# Mutations in a minibinder against Sm protein F

The starting design was a 78-residue minibinder that laid its second strand alongside a strand of eukaryotic Sm protein F.

Target sequence: MDTVSDINPRPFLEEITRKQIIVRLKWGWELRGVLKSSDQYMNLHMLNTEEYVDGKSRGILGEVLVRCNNVLYIRQCPDEK

Starting design: PPPFLAIGLIPENGSHPTILITDKKITKEEIKERIKKVKKEIGEKNYRIFAFDPNTEEYIDLEDLGLDESDIEEILNQ

Structure prediction before any mutation:
């Protein structure tokens, strides 16, 4: 039931910018933080980033730059908290 | 510029999409494996799947990645 917006789709990374995201790394770690920006190489600049391993927080990393080749996937955090 | 590939999994129920980041050299077997792992981790839902080049913002046909109808059906059902 989509409208004209389906004719001109937007990049998903642009849509999740300034939102809380989860970045899953290839070795199994998760980074949860706010996506500030991405560059032309898909490197991710994240703020307020917290590191998770096996579902448990390992601490606050703060501001980080995540190299794209280390990323398994990205998703928006389902909880607004 | 690297030949990056983004594969989006968009749940039909309106939940937030998941985006896999990889390169265009990925094999269809690797695509299937990664999607299977992601679906297992975030829970099974009905998904639409698309691919795009994040630098050019152009969609990439799944068939150009080597995925035929049987492959896509397997991905959606796993």
């Amino acid at each position: 039931m989509d409208t004209v917006s389906d004719i001109n789709p937007r990049p998903f990374l642009e849509e999740i910018t300034r939102k809380q995201i989860i970045v899953r790394l290839k070795w199994g770690w998760e980074l949860r933080g706010v996506l500030k920006s991405s560059d032309q190489y898909m490197n991710l600049h994240m703020l307020n980033t917290e590191e998770y391993v096996d579902g448990k927080s390992r601490g606050i990393l703060g501001e980080v730059l995540v190299r794209c080749n280390n990323v398994l996937y990205i998703r928006q955090c389902p909880d607004e908290k | 510029p690297p030949p990056f590939l983004a594969i989006g999994l968009i749940p039909e129920n309106g939940s937030h999409p998941t985006i896999l980041i990889t390169d265009k050299k990925i094999t269809k077997e690797e695509i299937k494996e990664r999607i299977k792992k992601v679906k297992k981790e975030i829970g099974e839902k009905n998904y639409r799947i698309f691919a795009f080049d994040p630098n050019t913002e152009e969609y990439i046909d799944l068939e150009d990645l080597g995925l035929d109808e049987s492959d896509i059906e397997e991905i959606l059902n796993q």

Every structure and outcome described here was computed, and none was measured.

The binder's Ile19 made a backbone hydrogen bond with target Ile74. On one side of this pairing, the binder's first helix covered target Leu72, Tyr73 and Arg75, and its Glu41 formed a salt bridge with target Arg24. On the other, binder residues including Phe4, Ile21 and Phe50 met a hydrophobic patch formed by target Phe12, Met42 and Cys68.

## Trial 1: proline 2 to arginine, isoleucine 10 to lysine

Mutating proline 2 to arginine and isoleucine 10 to lysine was computed to be neutral, so the starting design remained the current lead. Arg2 rested on target Tyr41 as the proline had, while Lys10, in the first strand, gave up contact with target Phe12. A new hydrogen bond from binder His16 to target Glu15 may have offset that loss.

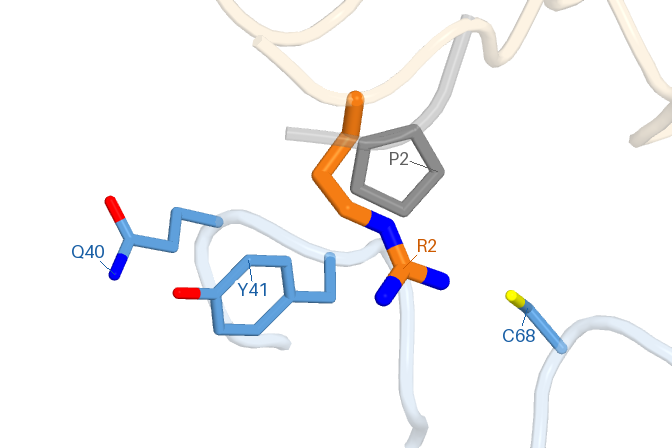
Proline 2 to arginine near target Gln40, Tyr41 and Cys68, with the old side chain gray, the new one orange and target residues blue. These views use one predicted model apiece and draw its polar contacts as dashes; the discussion ignores those that don't recur across predictions.

## Trial 2: glutamate 41 to glutamine, isoleucine 42 to asparagine

Changing glutamate 41 to glutamine and isoleucine 42 to asparagine was predicted to impair binding. Glu41 had paired with target Arg24 and hydrogen-bonded to target Tyr73, and Ile42 had leaned on target Arg75. The mutant could not be placed reliably; losing the charge, the hydrophobic surface or both may have loosened the helix's hold.

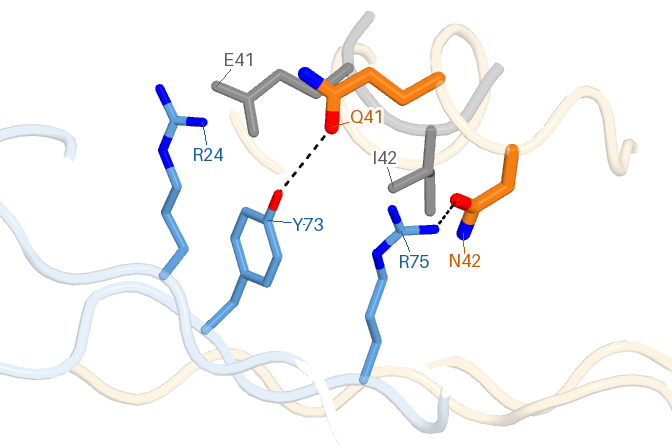
Glutamate 41 to glutamine and isoleucine 42 to asparagine, with target Arg24, Tyr73 and Arg75.

## Trial 3: leucine 20 to glutamate

Leucine 20 to glutamate was expected to reduce affinity. The leucine had projected from the pairing strand onto target Tyr73. No dependable complex emerged, perhaps because a carboxylate is costly to strip of water beside an aromatic ring.

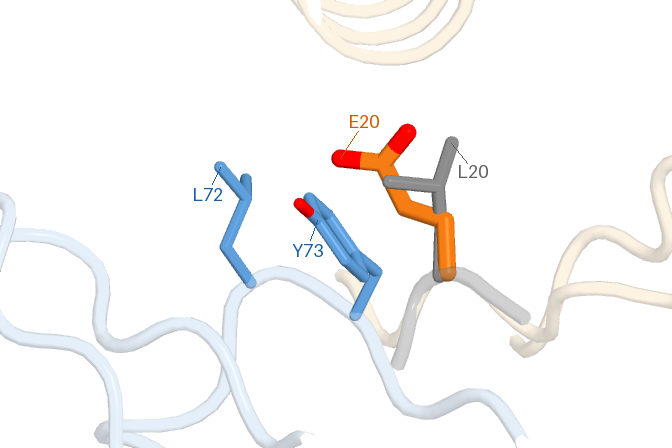
Leucine 20 to glutamate beside target Leu72 and Tyr73.

## Trial 4: phenylalanine 4 to tyrosine

Predicted binding was about the same after mutating phenylalanine 4 to tyrosine. This first-strand ring had touched target Tyr41, Met42 and Cys68. With the hydroxyl added, it met target Cys68 and the polar Asn69, apparently an even exchange.

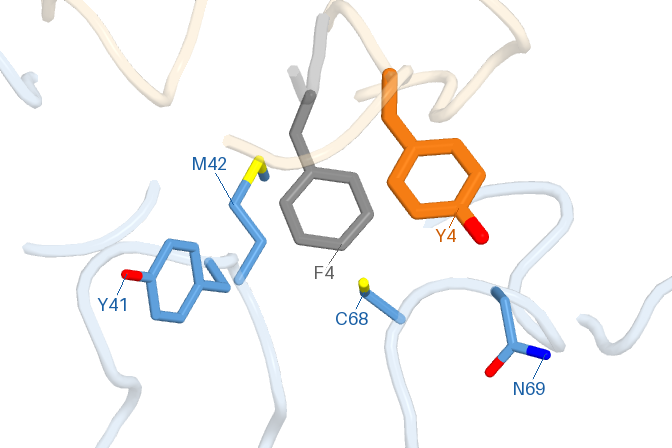
Phenylalanine 4 to tyrosine among target Tyr41, Met42, Cys68 and Asn69.

## Trial 5: phenylalanine 4 to leucine

Phenylalanine 4 to leucine was also computed to be neutral. The smaller side chain kept target Tyr41 and Met42 but no longer reached Cys68, suggesting that this site did not require an aromatic ring. Phe4 was retained.

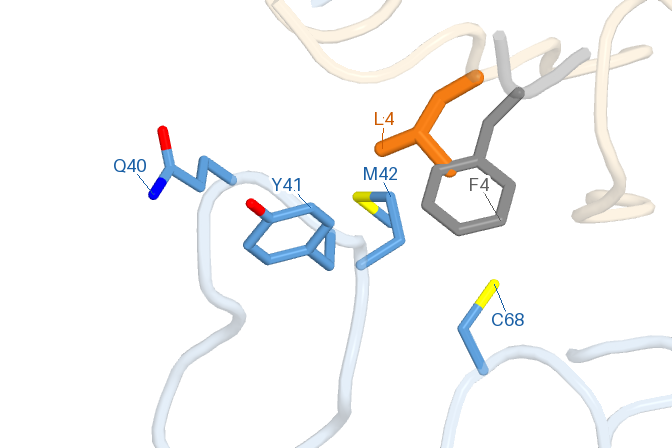
Phenylalanine 4 to leucine near target Tyr41, Met42 and Cys68.

## Trial 6: isoleucine 10 to valine, proline 54 to alanine

Together, isoleucine 10 to valine and proline 54 to alanine left the expected affinity essentially unchanged, and neither was kept. Val10 fell short of target Phe12, while Ala54 still touched target Met42 from its loop. Position 10 again looked dispensable, perhaps because other binder residues covered the same ring.

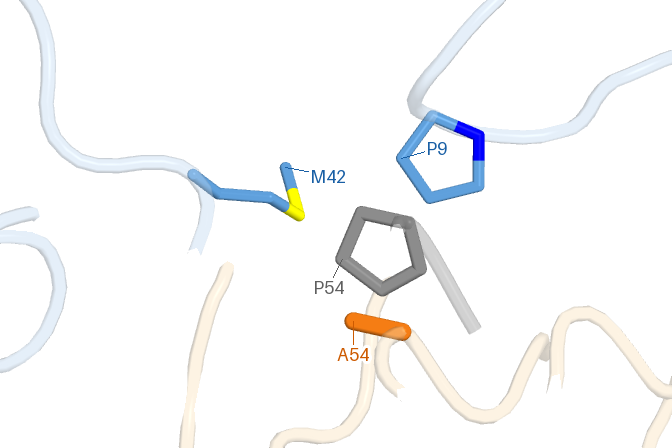
Proline 54 to alanine with target Pro9 and Met42.

## Trial 7: glutamate 41 to aspartate

Glutamate 41 to aspartate was predicted to improve binding, and this design became the current lead. The shorter acid preserved the salt bridge to target Arg24 and the hydrogen bond to target Tyr73, and now also packed against that tyrosine. Removing one methylene probably allowed a snugger fit without sacrificing charge. Elsewhere, binder Asn55 gained packing against target Gln40.

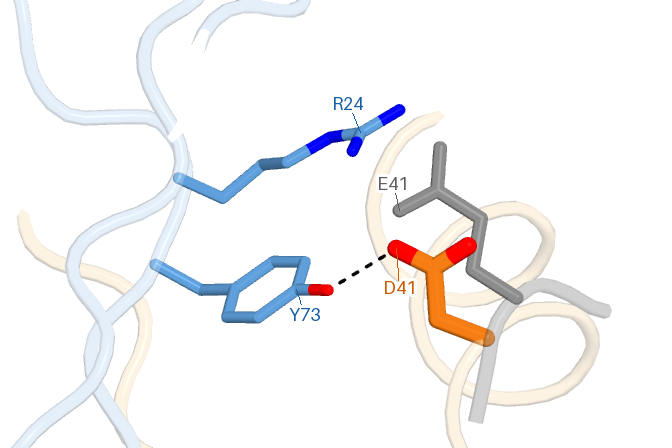
Glutamate 41 to aspartate beside target Arg24 and Tyr73.

## Trial 8: phenylalanine 50 to leucine, glutamate 57 to arginine

The combination of phenylalanine 50 to leucine and glutamate 57 to arginine was computed to be neutral and was set aside. Position 50, in the third strand, switched from target Phe12 to Ile7. In the fourth strand, Arg57 traded a salt bridge with target Arg10 for one with target Glu14, while staying close to the like-charged arginine. Gains and losses may have cancelled.

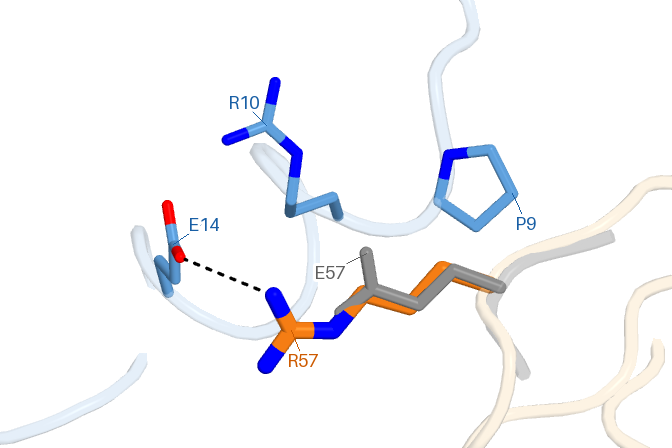
Glutamate 57 to arginine near target Pro9, Arg10 and Glu14.

## Trial 9: leucine 20 to tryptophan, asparagine 55 to leucine

Mutating leucine 20 to tryptophan and asparagine 55 to leucine was expected to reduce affinity sharply. In the current lead, Leu20 only grazed target Leu72 and Tyr73, and the loop residue Asn55 hydrogen-bonded to the backbone of target Gln40. The mutant's placement was uncertain. Crowding by the indole and loss of the amide were both plausible causes.

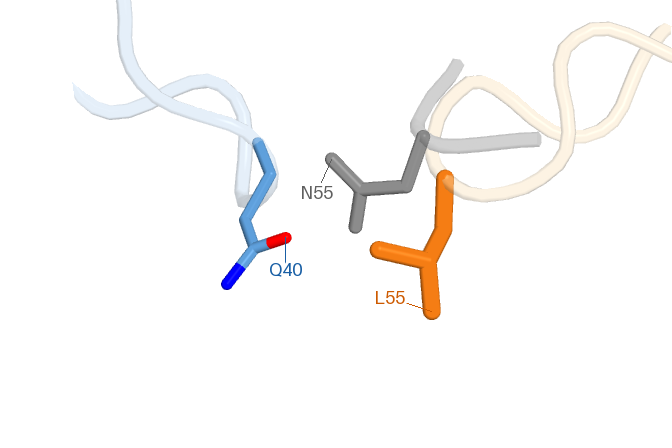
Asparagine 55 to leucine beside target Gln40.

## Trial 10: isoleucine 21 to proline, arginine 34 to methionine

Isoleucine 21 to proline with arginine 34 to methionine was computed to be favorable, and both were carried forward. In the pairing strand, Pro21 kept target Met42 and exchanged target Ile74 for Cys68 and Val71. On the helix, Met34 removed a positive charge near target Lys26 and settled against target Leu72, as did binder Val38. Better hydrophobic fit or less repulsion could have outweighed the loss of Asn55's contacts with target Gln40.

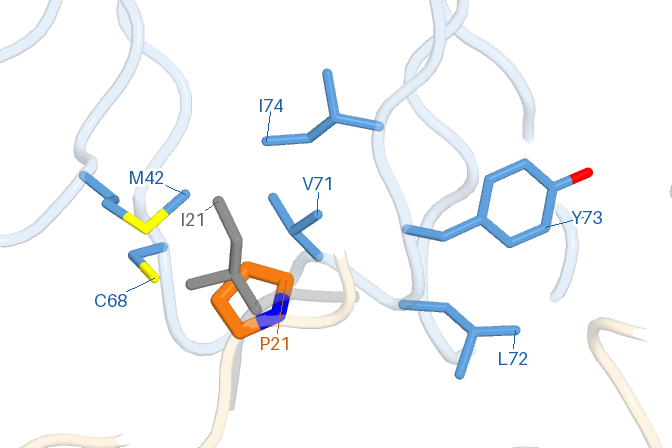
Isoleucine 21 to proline among target Met42, Cys68, Val71 and Ile74.

## Trial 11: leucine 20 to phenylalanine

Changing leucine 20 to phenylalanine was predicted to impair binding. The ring still lay against target Tyr73, but binder Val38 lost target Leu72. The extra bulk may have nudged the neighbouring helix away.

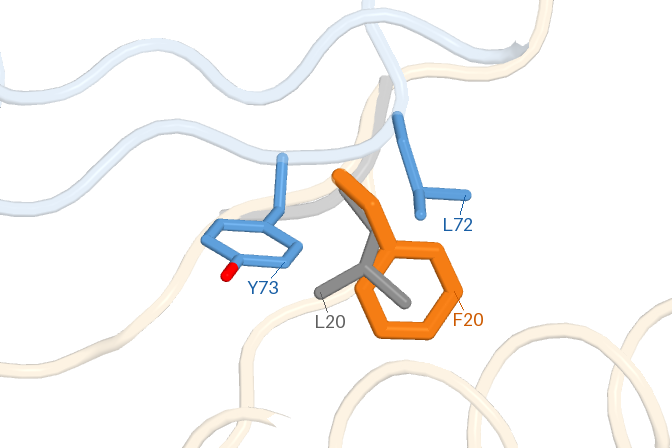
Leucine 20 to phenylalanine with target Leu72 and Tyr73.

## Trial 12: proline 21 to isoleucine, tyrosine 59 to phenylalanine

Returning proline 21 to isoleucine while changing tyrosine 59 to phenylalanine was computed to be unfavorable. Ile21 gained a backbone hydrogen bond with target Leu72 but lost target Cys68 and Val71. Tyr59 had touched target Pro9 and hydrogen-bonded to the backbone of target Ile7 and Asn8; lacking the hydroxyl, Phe59 simply rested on target Val4 and Ile7. Either mutation could have been responsible.

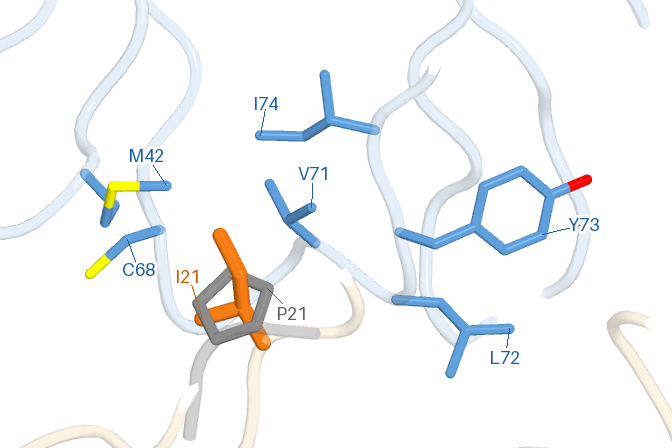
Proline 21 to isoleucine near target Met42, Cys68, Val71 and Leu72.

## Trial 13: phenylalanine 52 to tyrosine, glutamate 57 to glutamine

Phenylalanine 52 to tyrosine plus glutamate 57 to glutamine was expected to enhance affinity, and both joined the current lead. Tyr52, in the third strand, lay on target Pro9 as its predecessor had. Gln57 stayed against target Arg10 but lost the salt bridge. These contacts did not explain the gain.

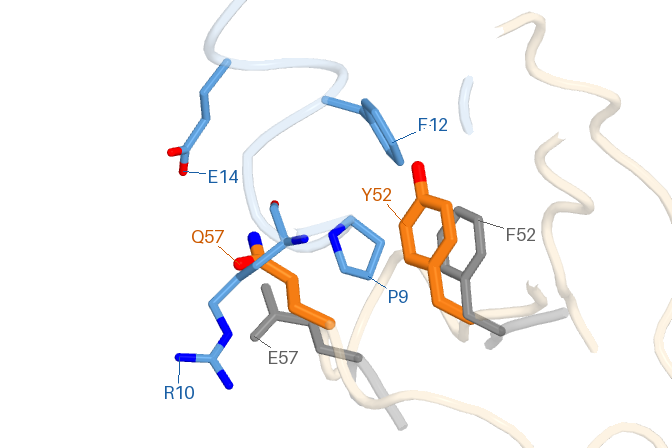
Phenylalanine 52 to tyrosine and glutamate 57 to glutamine, with target Pro9, Arg10, Phe12 and Glu14.

## Trial 14: isoleucine 19 to methionine, valine 38 to isoleucine

Mutating isoleucine 19 to methionine and valine 38 to isoleucine was predicted to impair binding severely. Ile19 had paired with target Ile74 and touched target Phe12, while Val38 had sat on target Leu72 and Tyr73. No convincing arrangement was found for the mutant. Losing a strand-favoring beta branch or overfilling the space beneath the helix might have disrupted the interface.

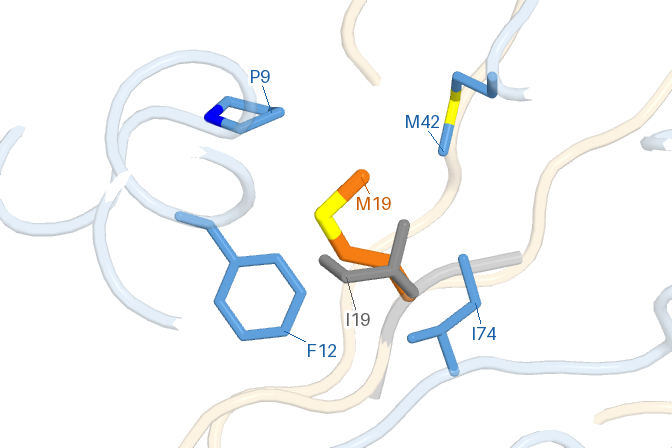
Isoleucine 19 to methionine among target Pro9, Phe12, Met42 and Ile74.

## Trial 15: threonine 18 to isoleucine

Threonine 18 to isoleucine was computed to be favorable and was adopted. This pairing-strand position kept target Tyr73 and replaced a hydrogen bond to target Arg75 with packing. Isoleucine, still beta-branched, probably suited the ring and the arginine's aliphatic stem better. The gain came despite losses nearby, including a salt bridge between binder Glu44 and target Arg75.

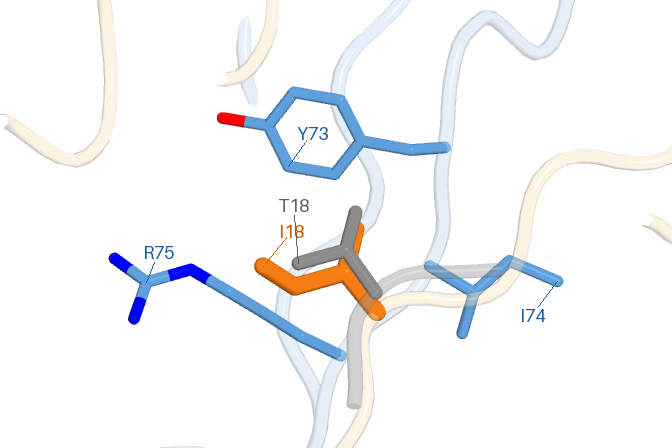
Threonine 18 to isoleucine beside target Tyr73, Ile74 and Arg75.

## Trial 16: proline 17 to methionine, isoleucine 42 to valine

Proline 17 to methionine with isoleucine 42 to valine was expected to reduce affinity. Met17 still touched target Phe12 and Val42 still touched target Arg75, so the contacts offered no clear reason.

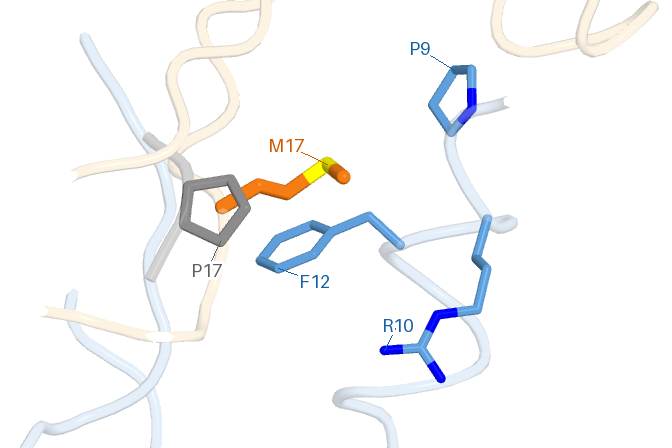
Proline 17 to methionine near target Pro9, Arg10 and Phe12.

## Trial 17: proline 17 to methionine

On its own, proline 17 to methionine was computed to be strongly unfavorable. Met17 reached target Ile7 as well as Phe12, but the adjacent binder His16 lost its hydrogen bond and packing with target Gln76. Proline's rigidity probably held this loop in position. Why the penalty was milder alongside Val42 remained unclear.

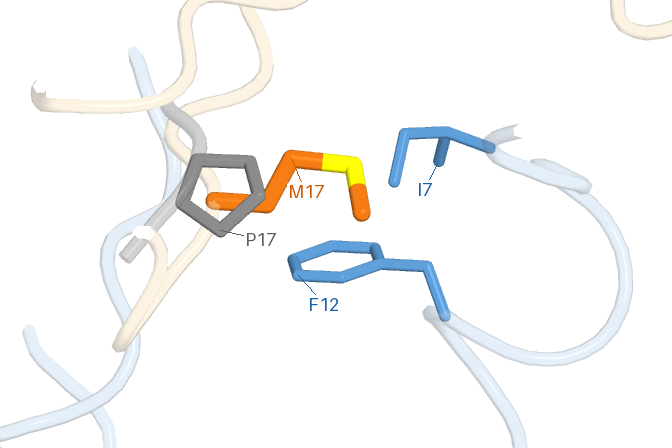
Proline 17 to methionine with target Ile7 and Phe12.

## The final design and what the target favors

The best design came from trial 15 and was predicted to bind far better than the start. It carried the new residues Ile18, Pro21, Met34, Asp41, Tyr52 and Gln57.

Final sequence: PPPFLAIGLIPENGSHPIILPTDKKITKEEIKEMIKKVKKDIGEKNYRIFAYDPNTQEYIDLEDLGLDESDIEEILNQ

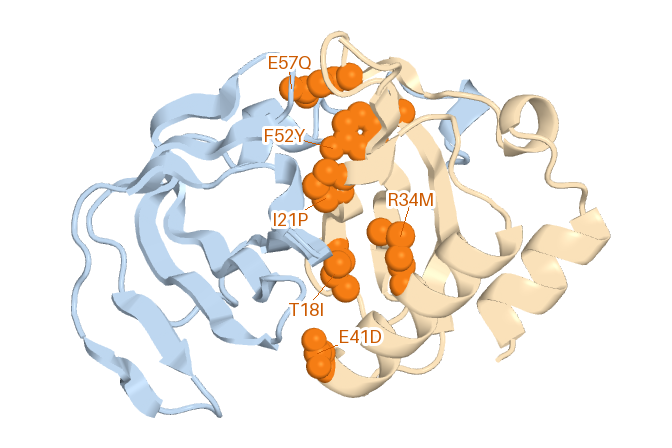
The final complex, with the target pale blue, the binder pale orange and side chains that differ from the start as orange spheres.

The predictions favored a hydrophobic binder strand paired with target Ile74: Ile18 and Leu20 against target Tyr73, Ile19 against target Phe12, and Pro21 against target Met42, Cys68 and Val71. On the helix they favored a short acid at 41 for target Arg24 and Tyr73, accompanied by nonpolar residues at 34, 38 and 42. Pro21 with Met34, and Tyr52 with Gln57, earned their places only as pairs, while binder positions 2, 4, 10 and 54 appeared tolerant.

The clearest things to avoid, by these predictions, were an acid or a large aromatic at binder position 20 and a flexible methionine in place of Pro17. Paired mutations also argued for caution in making 41 and 42 neutral and polar, or in altering Ile19 and Val38 at the centre of the interface.